The target is a helix-turn-helix type 11 domain-containing protein from candidate division MSBL1, possibly a single domain of the full protein. Its binding site combines one face of a C-terminal helix with the exposed edge of a β-strand. The binder is a 125-residue nanobody (VHH).

Target sequence: MKKRQILNALKNADKPLTIKELSEETDISISSLRMDLYRLQEEGEVESREEQGDLRWKIKVSTSIEEKYEKMSKNIHRD

Starting nanobody sequence: QVQLVESGGGSVQAGGSLRLSCAASGYTGSDVAIGWFRQAPGKEREGVAALDLRTEETYYADSVKGRFTVSLDNAKNTVYLQMNSLKPEDTALYYCAALVEERTPGGGYVDKLYWGQGTQVTVSA

The two are predicted to dock like this:
Amino acid sequence: MKKRQILNALKNADKPLTIKELSEETDISISSLRMDLYRLQEEGEVESREEQGDLRWKIKVSTSIEEKYEKMSKNIHRD
Amino acid sequence: QVQLVESGGGSVQAGGSLRLSCAASGYTGSDVAIGWFRQAPGKEREGVAALDLRTEETYYADSVKGRFTVSLDNAKNTVYLQMNSLKPEDTALYYCAALVEERTPGGGYVDKLYWGQGTQVTVSA
């Protein structure tokens, strides 16, 4: 039921959002959002990443091989 | 447990060819990218090529385009680096690396990077 509202809030954000921030934007309770967000992640609609101890949510996007290559290259100095 | 094992290194004369293998195991799913990197004595480690195991998209460093080809054998979970028209400048320790999207206990995802131990390629003039 609230899928469209959640996806719209994430699409309109200019950065990944915490569940608290998303609750404030949508006026949906954190407990309800948690259930819906994990369902949407399983469906491939959103993804979550841990950033500095916070779990943040965004619309799932395909990452190109060039972007993945660059990400690997940033860790190139591991001896 | 993700493991990467390189093989196929050796010595060849300039103009020769070698095929490196990267046998990858211990990951789940297909959202994995394999990259090839190399490090020559006294130089920084640099990227060579990459392959997305899910989409089979490839990417190459400019210095190897047209000479090197990366490919996948899905049945063996093995990525190959075919190196043709080898030059002395290609002499290096070659590593494969895997960028794996893994689920965290908190329900999110993290990208984890795994490295092989490397295989030596030596190209003599």
């Amino acid at each position: 039921m609230k899928k469209r509202q959640i996806l719209n809030a994430l699409k309109n954000a200019d950065k990944p959002l915490t569940i608290k921030e998303l609750s404030e934007e949508t006026d949906i309770s954190i407990s309800s959002l948690r259930m819906d967000l994990y369902r949407l992640q399983e469906e491939g609609e959103v993804e979550s990443r841990e950033e500095q101890g916070d779990l943040r949510w965004k619309i799932k996007v395909s990452t190109s091989i060039e972007e993945k290559y660059e990400k690997m290259s940033k860790n190139i100095h591991r001896d | 447990q993700v493991q990467l094992v390189e093989s196929g290194g050796g010595s060849v004369q300039a103009g020769g060819s070698l095929r490196l293998s990267c046998a990858a195991s211990g990951y789940t799913g297909s959202d994995v990218a394999i990259g090839w990197f190399r490090q020559a004595p006294g130089k920084e480690r640099e990227g060579v090529a990459a392959l997305d195991l899910r989409t089979e998209e490839t990417y190459y460093a400019d210095s190897v385009k047209g000479r090197f080809t990366v490919s996948l054998d899905n049945a063996k979970n093995t990525v190959y680096l075919q190196m043709n028209s080898l030059k002395p400048e290609d002499t290096a320790l070659y590593y494969c690396a895997a960028l794996v999207e893994e689920r965290t206990p908190g329900g999110g995802y993290v990208d984890k990077l795994y490295w092989g131990q490397g295989t030596q390629v030596t190209v003599s003039a």

Residues are numbered sequentially along each chain, without an antibody numbering scheme. All structures and changes in binding are computational predictions, and none has been confirmed by measurement.

In the starting model, nanobody Phe37, Ala50, Tyr59, Leu99, Leu113 and Trp115 cover a helical surface that includes target Ile65, Tyr69, Met72 and Ile76. Nanobody Asp31 and Asp52 form salt bridges with target Lys68, while CDR3 reaches the strand around target Ser48. Each round mutates the reference, meaning the best design so far, and is compared with it.

Round 1 introduces L51W+D52W in CDR2. Leu51 only grazes target Ile65, whereas Asp52 rests against it and pairs with target Lys68. The variant is predicted to bind worse than the starting design and is dropped. No reliable pose emerges, so its contacts cannot be described. Removing a salt bridge while adding two bulky rings is a plausible cause.

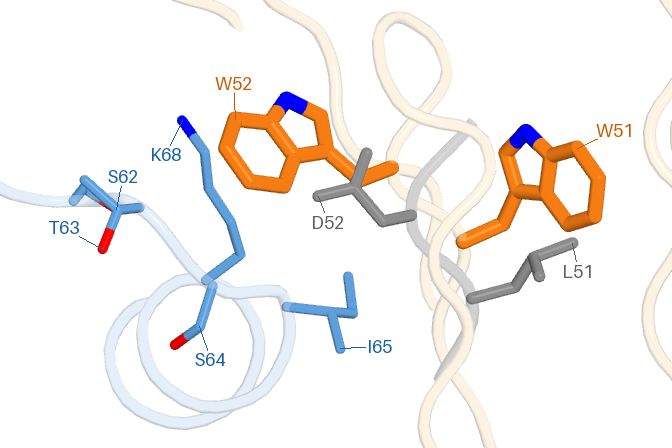
L51W+D52W near target Ser62, Thr63, Ser64, Ile65 and Lys68, with old side chains in gray, new ones in orange and target residues in blue. Throughout, dashed lines are the polar contacts of just the one model drawn; the text follows the consensus of the predictions, so the two can differ.

Round 2 makes T104G+P105R in CDR3, where Thr104 lies against target Glu50 and Pro105 has no consistent target contact. Computed scoring places the pair above the reference, and both mutations are carried forward. Gly104 scarcely meets Glu50, but the backbone of nanobody residues 105 to 108 now hydrogen-bonds to it. Replacing a β-branched residue and a rigid proline probably frees the loop to curl around the glutamate, although this round cannot apportion the credit.

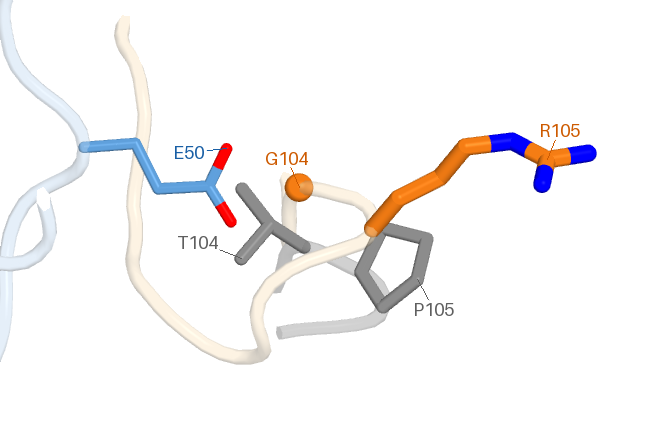
T104G+P105R beside target Glu50.

Round 3 tests G35T in CDR1, at a glycine in marginal contact with target Met72. If tested, it is expected to come out about level with the reference, so Gly35 stays. Thr35 packs against target Tyr69 and Met72, and nanobody Glu57 gains a hydrogen bond to the backbone of target Ile65. These added contacts bring no evident benefit.

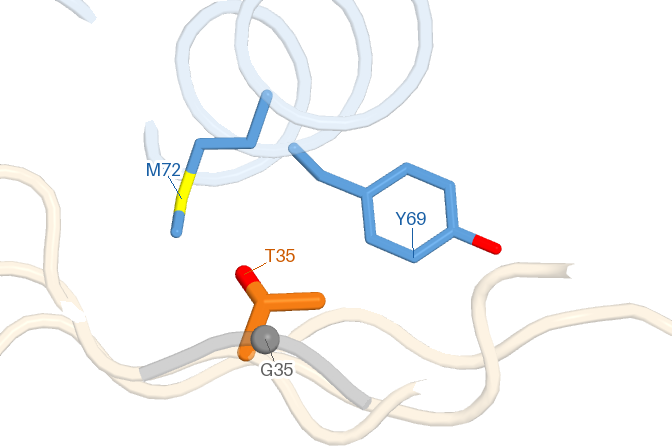
G35T with target Tyr69 and Met72.

Round 4 introduces G106L, at a CDR3 glycine whose backbone hydrogen-bonds to target Glu50. The mutation is predicted to strengthen binding and joins the reference. Leu106 keeps that bond and lays its side chain against target Glu50 and Asp54. Covering their aliphatic portions likely outweighs the loss of a backbone hydrogen bond from nanobody Tyr109 to target Arg49.

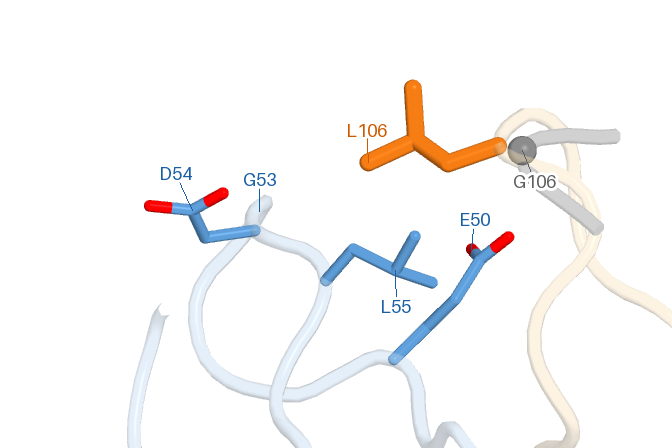
G106L among target Glu50, Gly53, Asp54 and Leu55.

Round 5 combines G104S+D111N. Gly104 lightly brushes target Glu50, and Asp111 forms salt bridges with target Arg49 and Lys71. In the model, this variant binds worse, and it is not kept. Neutral Asn111 loses both bridges. Nanobody residues 105 to 107 also give up their backbone bonds to Glu50, as the loop picks up target Tyr38, Gln41 and Glu42. Either the lost charge or the rearranged loop could be responsible.

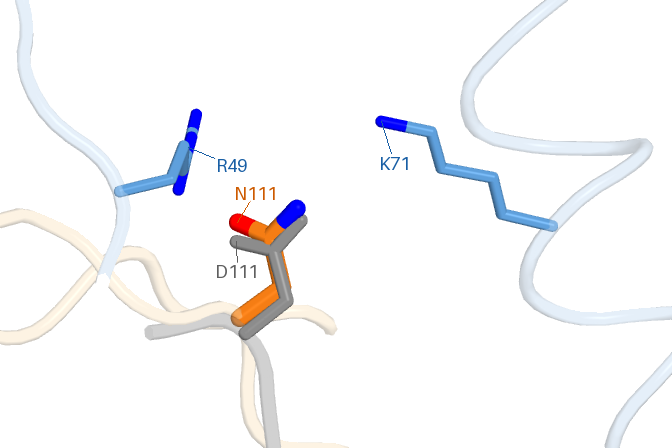
D111N with target Arg49 and Lys71.

Round 6 makes G35I, replacing the glycine that just reaches target Met72. The prediction places it roughly level with the reference, which is retained. Ile35 contacts target Tyr69 and Met72, but nanobody Ala33, Leu99 and Leu113 lose their packing on target Lys68, Lys71 and Asn75, respectively. Filling this space may simply trade one helix contact for another.

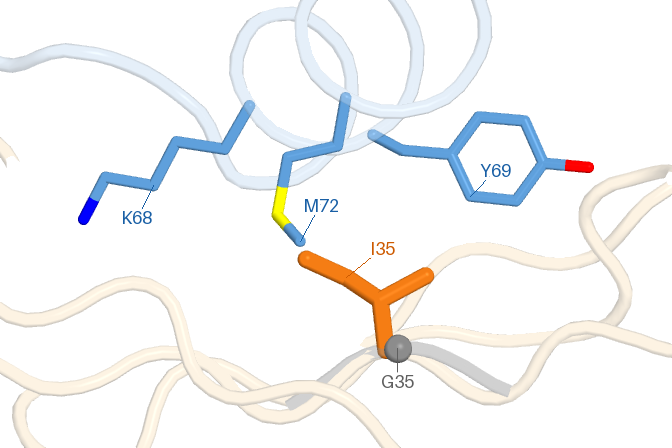
G35I beside target Lys68, Tyr69 and Met72.

Round 7 tests G104R, at the glycine that skims target Glu50. This variant is expected to fall far behind the reference and is discarded. Despite its complementary charge, Arg104 hardly engages Glu50. Nanobody Arg105 and Leu106 lose their backbone bonds to that residue, and Leu106 leaves target Asp54. The loop may need a conformation at position 104 that glycine adopts most easily.

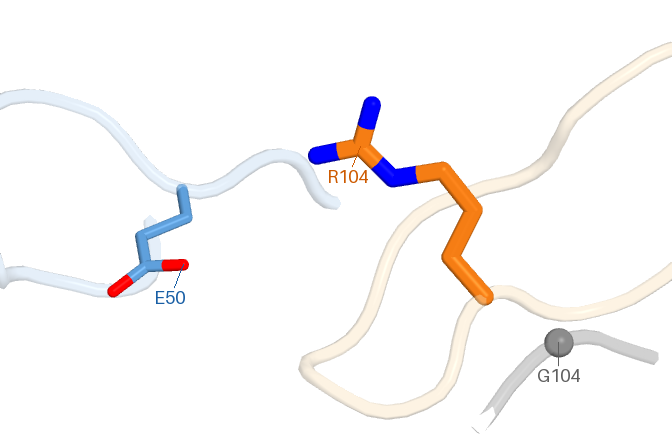
G104R near target Glu50.

Round 8 introduces G104R+G108Y. Gly104 has only a glancing contact with target Glu50, while Gly108 hydrogen-bonds to it through the backbone. The pair greatly weakens predicted binding and is rejected. Arg104 finds no stable partner, and Tyr108 loses the bond and merely grazes target Ser48 and Arg49. Nanobody Glu101 switches its salt bridge from target Arg49 to Lys60, suggesting a shifted pose. Because G104R is already very costly alone, the share due to G108Y is unclear.

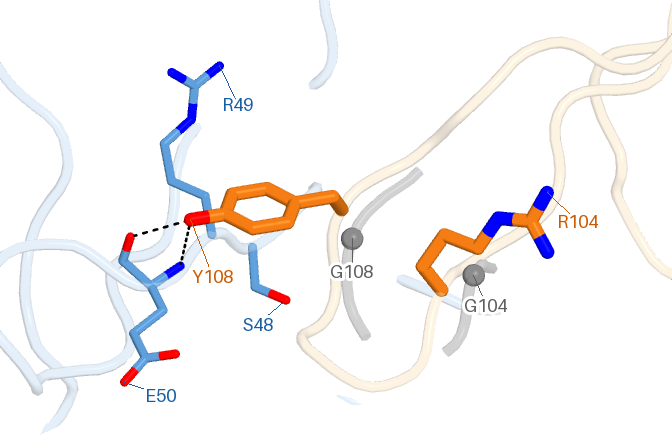
G104R+G108Y with target Ser48, Arg49 and Glu50, the old binder superimposed on the new pose.

Round 9 makes G104S alone, placing a small polar side chain where glycine barely reaches target Glu50. The variant is computed to bind worse, so Gly104 remains. Ser104 packs against Glu50 and hydrogen-bonds to it, but nanobody Arg105 and Leu106 lose their backbone bonds there, and the loop gains bonds to target Tyr38 and Gln41. As with arginine, a side chain here seems to disturb the loop's hold on the glutamate.

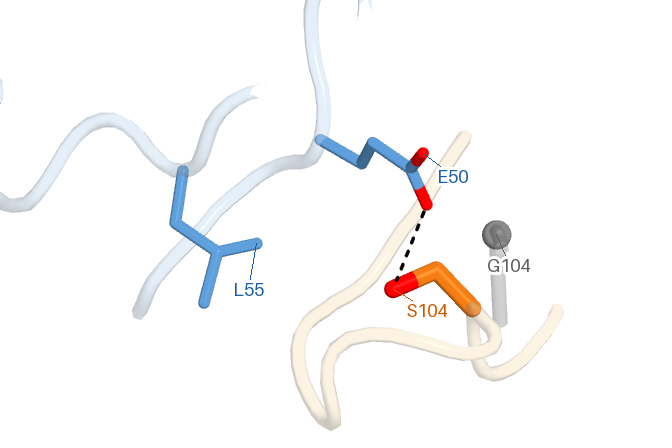
G104S with target Glu50 and Leu55.

Round 10 combines A50I+L106A. Nanobody Ala50 in CDR2 sits against target Ile65 and Tyr69, and Leu106 against target Glu50 and Asp54. Computed scoring puts the pair below the reference, and neither mutation is kept. Ile50 additionally reaches target Lys68 and Met72, but nanobody Asp52 leaves target Ile65 and nanobody Tyr59 loses a hydrogen bond to target Glu66. Ala106 retains its Glu50 contacts and touches target Leu55 instead of Asp54. Crowding at the helix and reduced loop packing could each contribute.

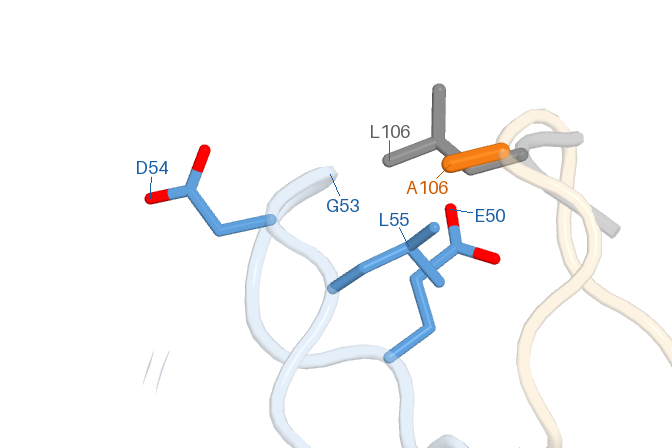
L106A among target Glu50, Gly53, Asp54 and Leu55.

Round 11 tests G107V+D111W. The Gly107 backbone bonds to target Glu50, and Asp111 pairs with target Arg49 and Lys71. If assayed, the variant is expected to trail the reference by a wide margin, and it is set aside. Val107 loses its bond, as do nanobody Gly108 and Tyr109 with the same glutamate. Trp111 lies against target Lys68 and Lys71 but cannot form salt bridges. Loop distortion and lost charge pairing are both plausible causes.

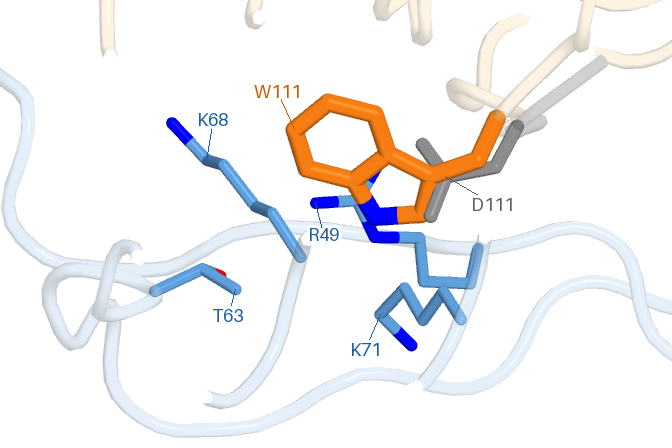
D111W with target Arg49, Thr63, Lys68 and Lys71.

Round 12 introduces Y59F+L106G. Tyr59 in CDR2 covers target Ile65, Glu66 and Tyr69 and hydrogen-bonds to Glu66, while Leu106 covers target Glu50 and Asp54. The mutations are predicted to weaken binding and are not adopted. Phe59 preserves the packing without the hydrogen bond, and Gly106 keeps only its backbone bond. Reversing round 4 could account for the decline, so the value of the tyrosine hydroxyl is unresolved.

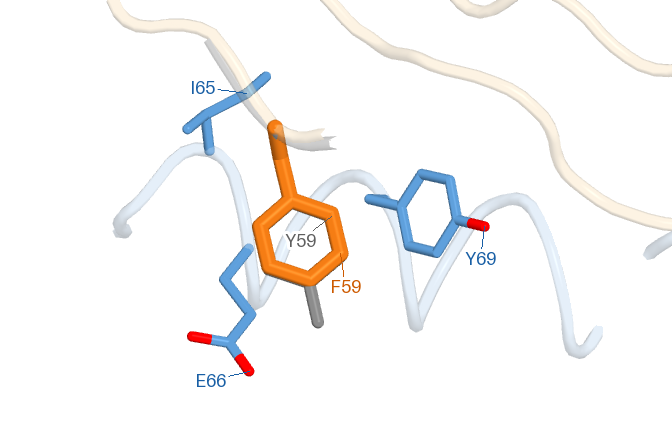
Y59F beside target Ile65, Glu66 and Tyr69.

Round 13 makes L99A, shortening a CDR3 side chain that contacts target Lys68, Lys71 and Met72. The variant is modelled as binding about equally well, and the reference keeps Leu99. Ala99 touches only Met72, which suggests that packing against the two flexible lysines contributes little.

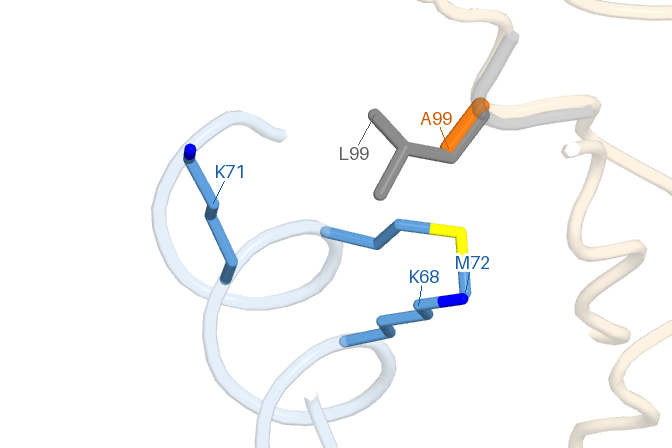
L99A with target Lys68, Lys71 and Met72.

Round 14 tests Y109E in CDR3, where the Tyr109 backbone pairs with the backbone of target Ser48 and Glu50. The prediction ranks it below the reference, so it is dropped. Glu109 packs against target Arg49 and forms salt bridges with it and Lys60, but also sits near the like-charged target Glu47. The Ser48 pairing survives, while nanobody residues 107 to 109 lose their bonds to Glu50. Repulsion and loop displacement probably outweigh the new bridges.

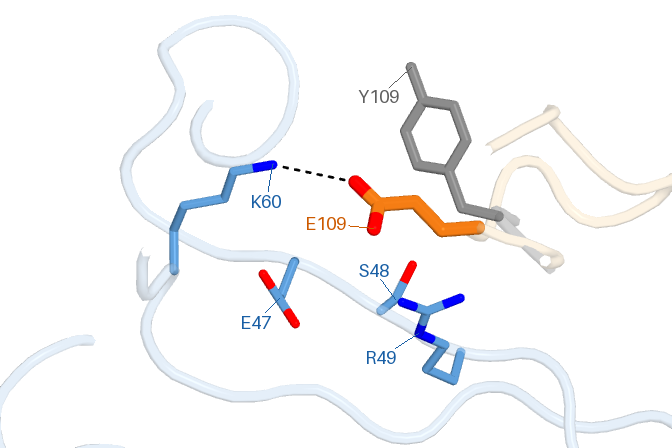
Y109E among target Glu47, Ser48, Arg49 and Lys60.

Round 15 introduces G108K, at a glycine whose backbone bonds to target Glu50. It is expected to finish far behind the reference and is rejected. Lys108 makes no lasting target contact. Nanobody Arg105, Glu101 and Tyr59 also lose their polar links to target Glu50, Arg49 and Glu66, respectively. Together with round 8, this suggests that the bound loop cannot accommodate a large side chain here.

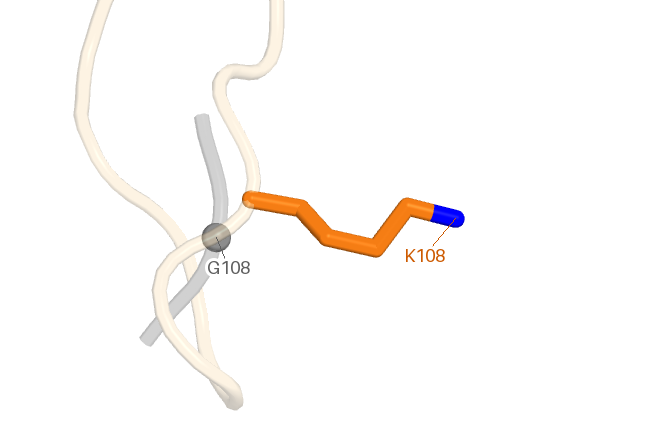
G108K with the old binder superimposed on the new pose and no target residue near enough to be drawn.

Round 16 makes Y109L, replacing the tyrosine whose backbone pairs with target Ser48 and Glu50. The mutation strengthens predicted binding and is carried forward. Leu109 preserves both pairings and adds packing against target Glu47 and Arg49. A compact, uncharged side chain likely fits along their aliphatic stems better than tyrosine does, without the repulsion that glutamate brings.

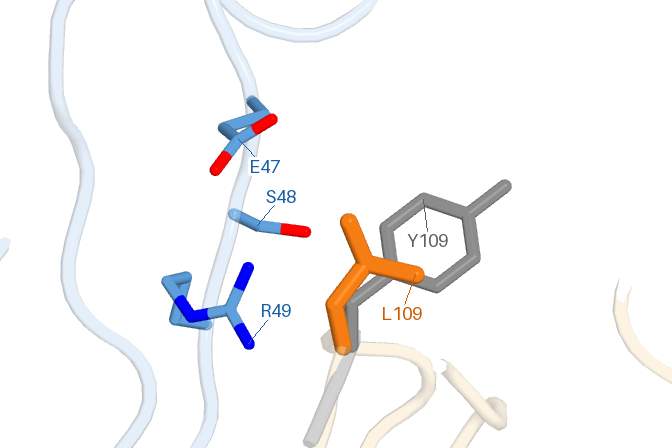
Y109L with target Glu47, Ser48 and Arg49.

The best design overall carries T104G+P105R+G106L+Y109L, all in CDR3. It is predicted to bind far better than the starting nanobody, and its interface is modelled with confidence.

Final nanobody sequence: QVQLVESGGGSVQAGGSLRLSCAASGYTGSDVAIGWFRQAPGKEREGVAALDLRTEETYYADSVKGRFTVSLDNAKNTVYLQMNSLKPEDTALYYCAALVEERGRLGGLVDKLYWGQGTQVTVSA

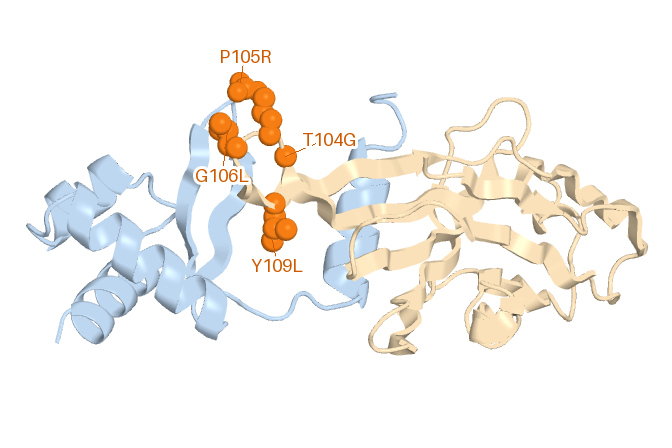
The whole final complex, with the target in pale blue, the nanobody in pale orange and side chains that differ from the start as orange spheres.

The predictions favor a binder that covers the target helix while fitting CDR3 closely to the strand edge. On the helix, hydrophobic and aromatic nanobody residues, including Phe37, Ala50, Tyr59, Leu113 and Trp115, meet target Ile65, Tyr69, Met72 and Ile76. Acidic nanobody residues complement the basic patches, with Asp31 and Asp52 facing target Lys68 and Asp111 facing target Arg49 and Lys71. Keeping Ala50, Asp52, Tyr59 and Asp111 appears prudent, although each is changed only alongside another mutation. Adding bulk at nanobody position 35 or trimming position 99 makes little predicted difference.

At the strand, the predictions favor a loop whose backbone hydrogen-bonds to target Glu50 and pairs with target Ser48. This arrangement appears best served by glycine at nanobody positions 104 and 108, and probably 107, with leucine at 106 and 109 to pack against the stems of charged target residues. Nanobody Arg105 contacts the target through its backbone, so a need for its charge is not established. The changes to avoid are side chains at those loop glycines, an acidic residue beside target Glu47, and new polar contacts that come at the expense of the backbone bonds to target Glu50.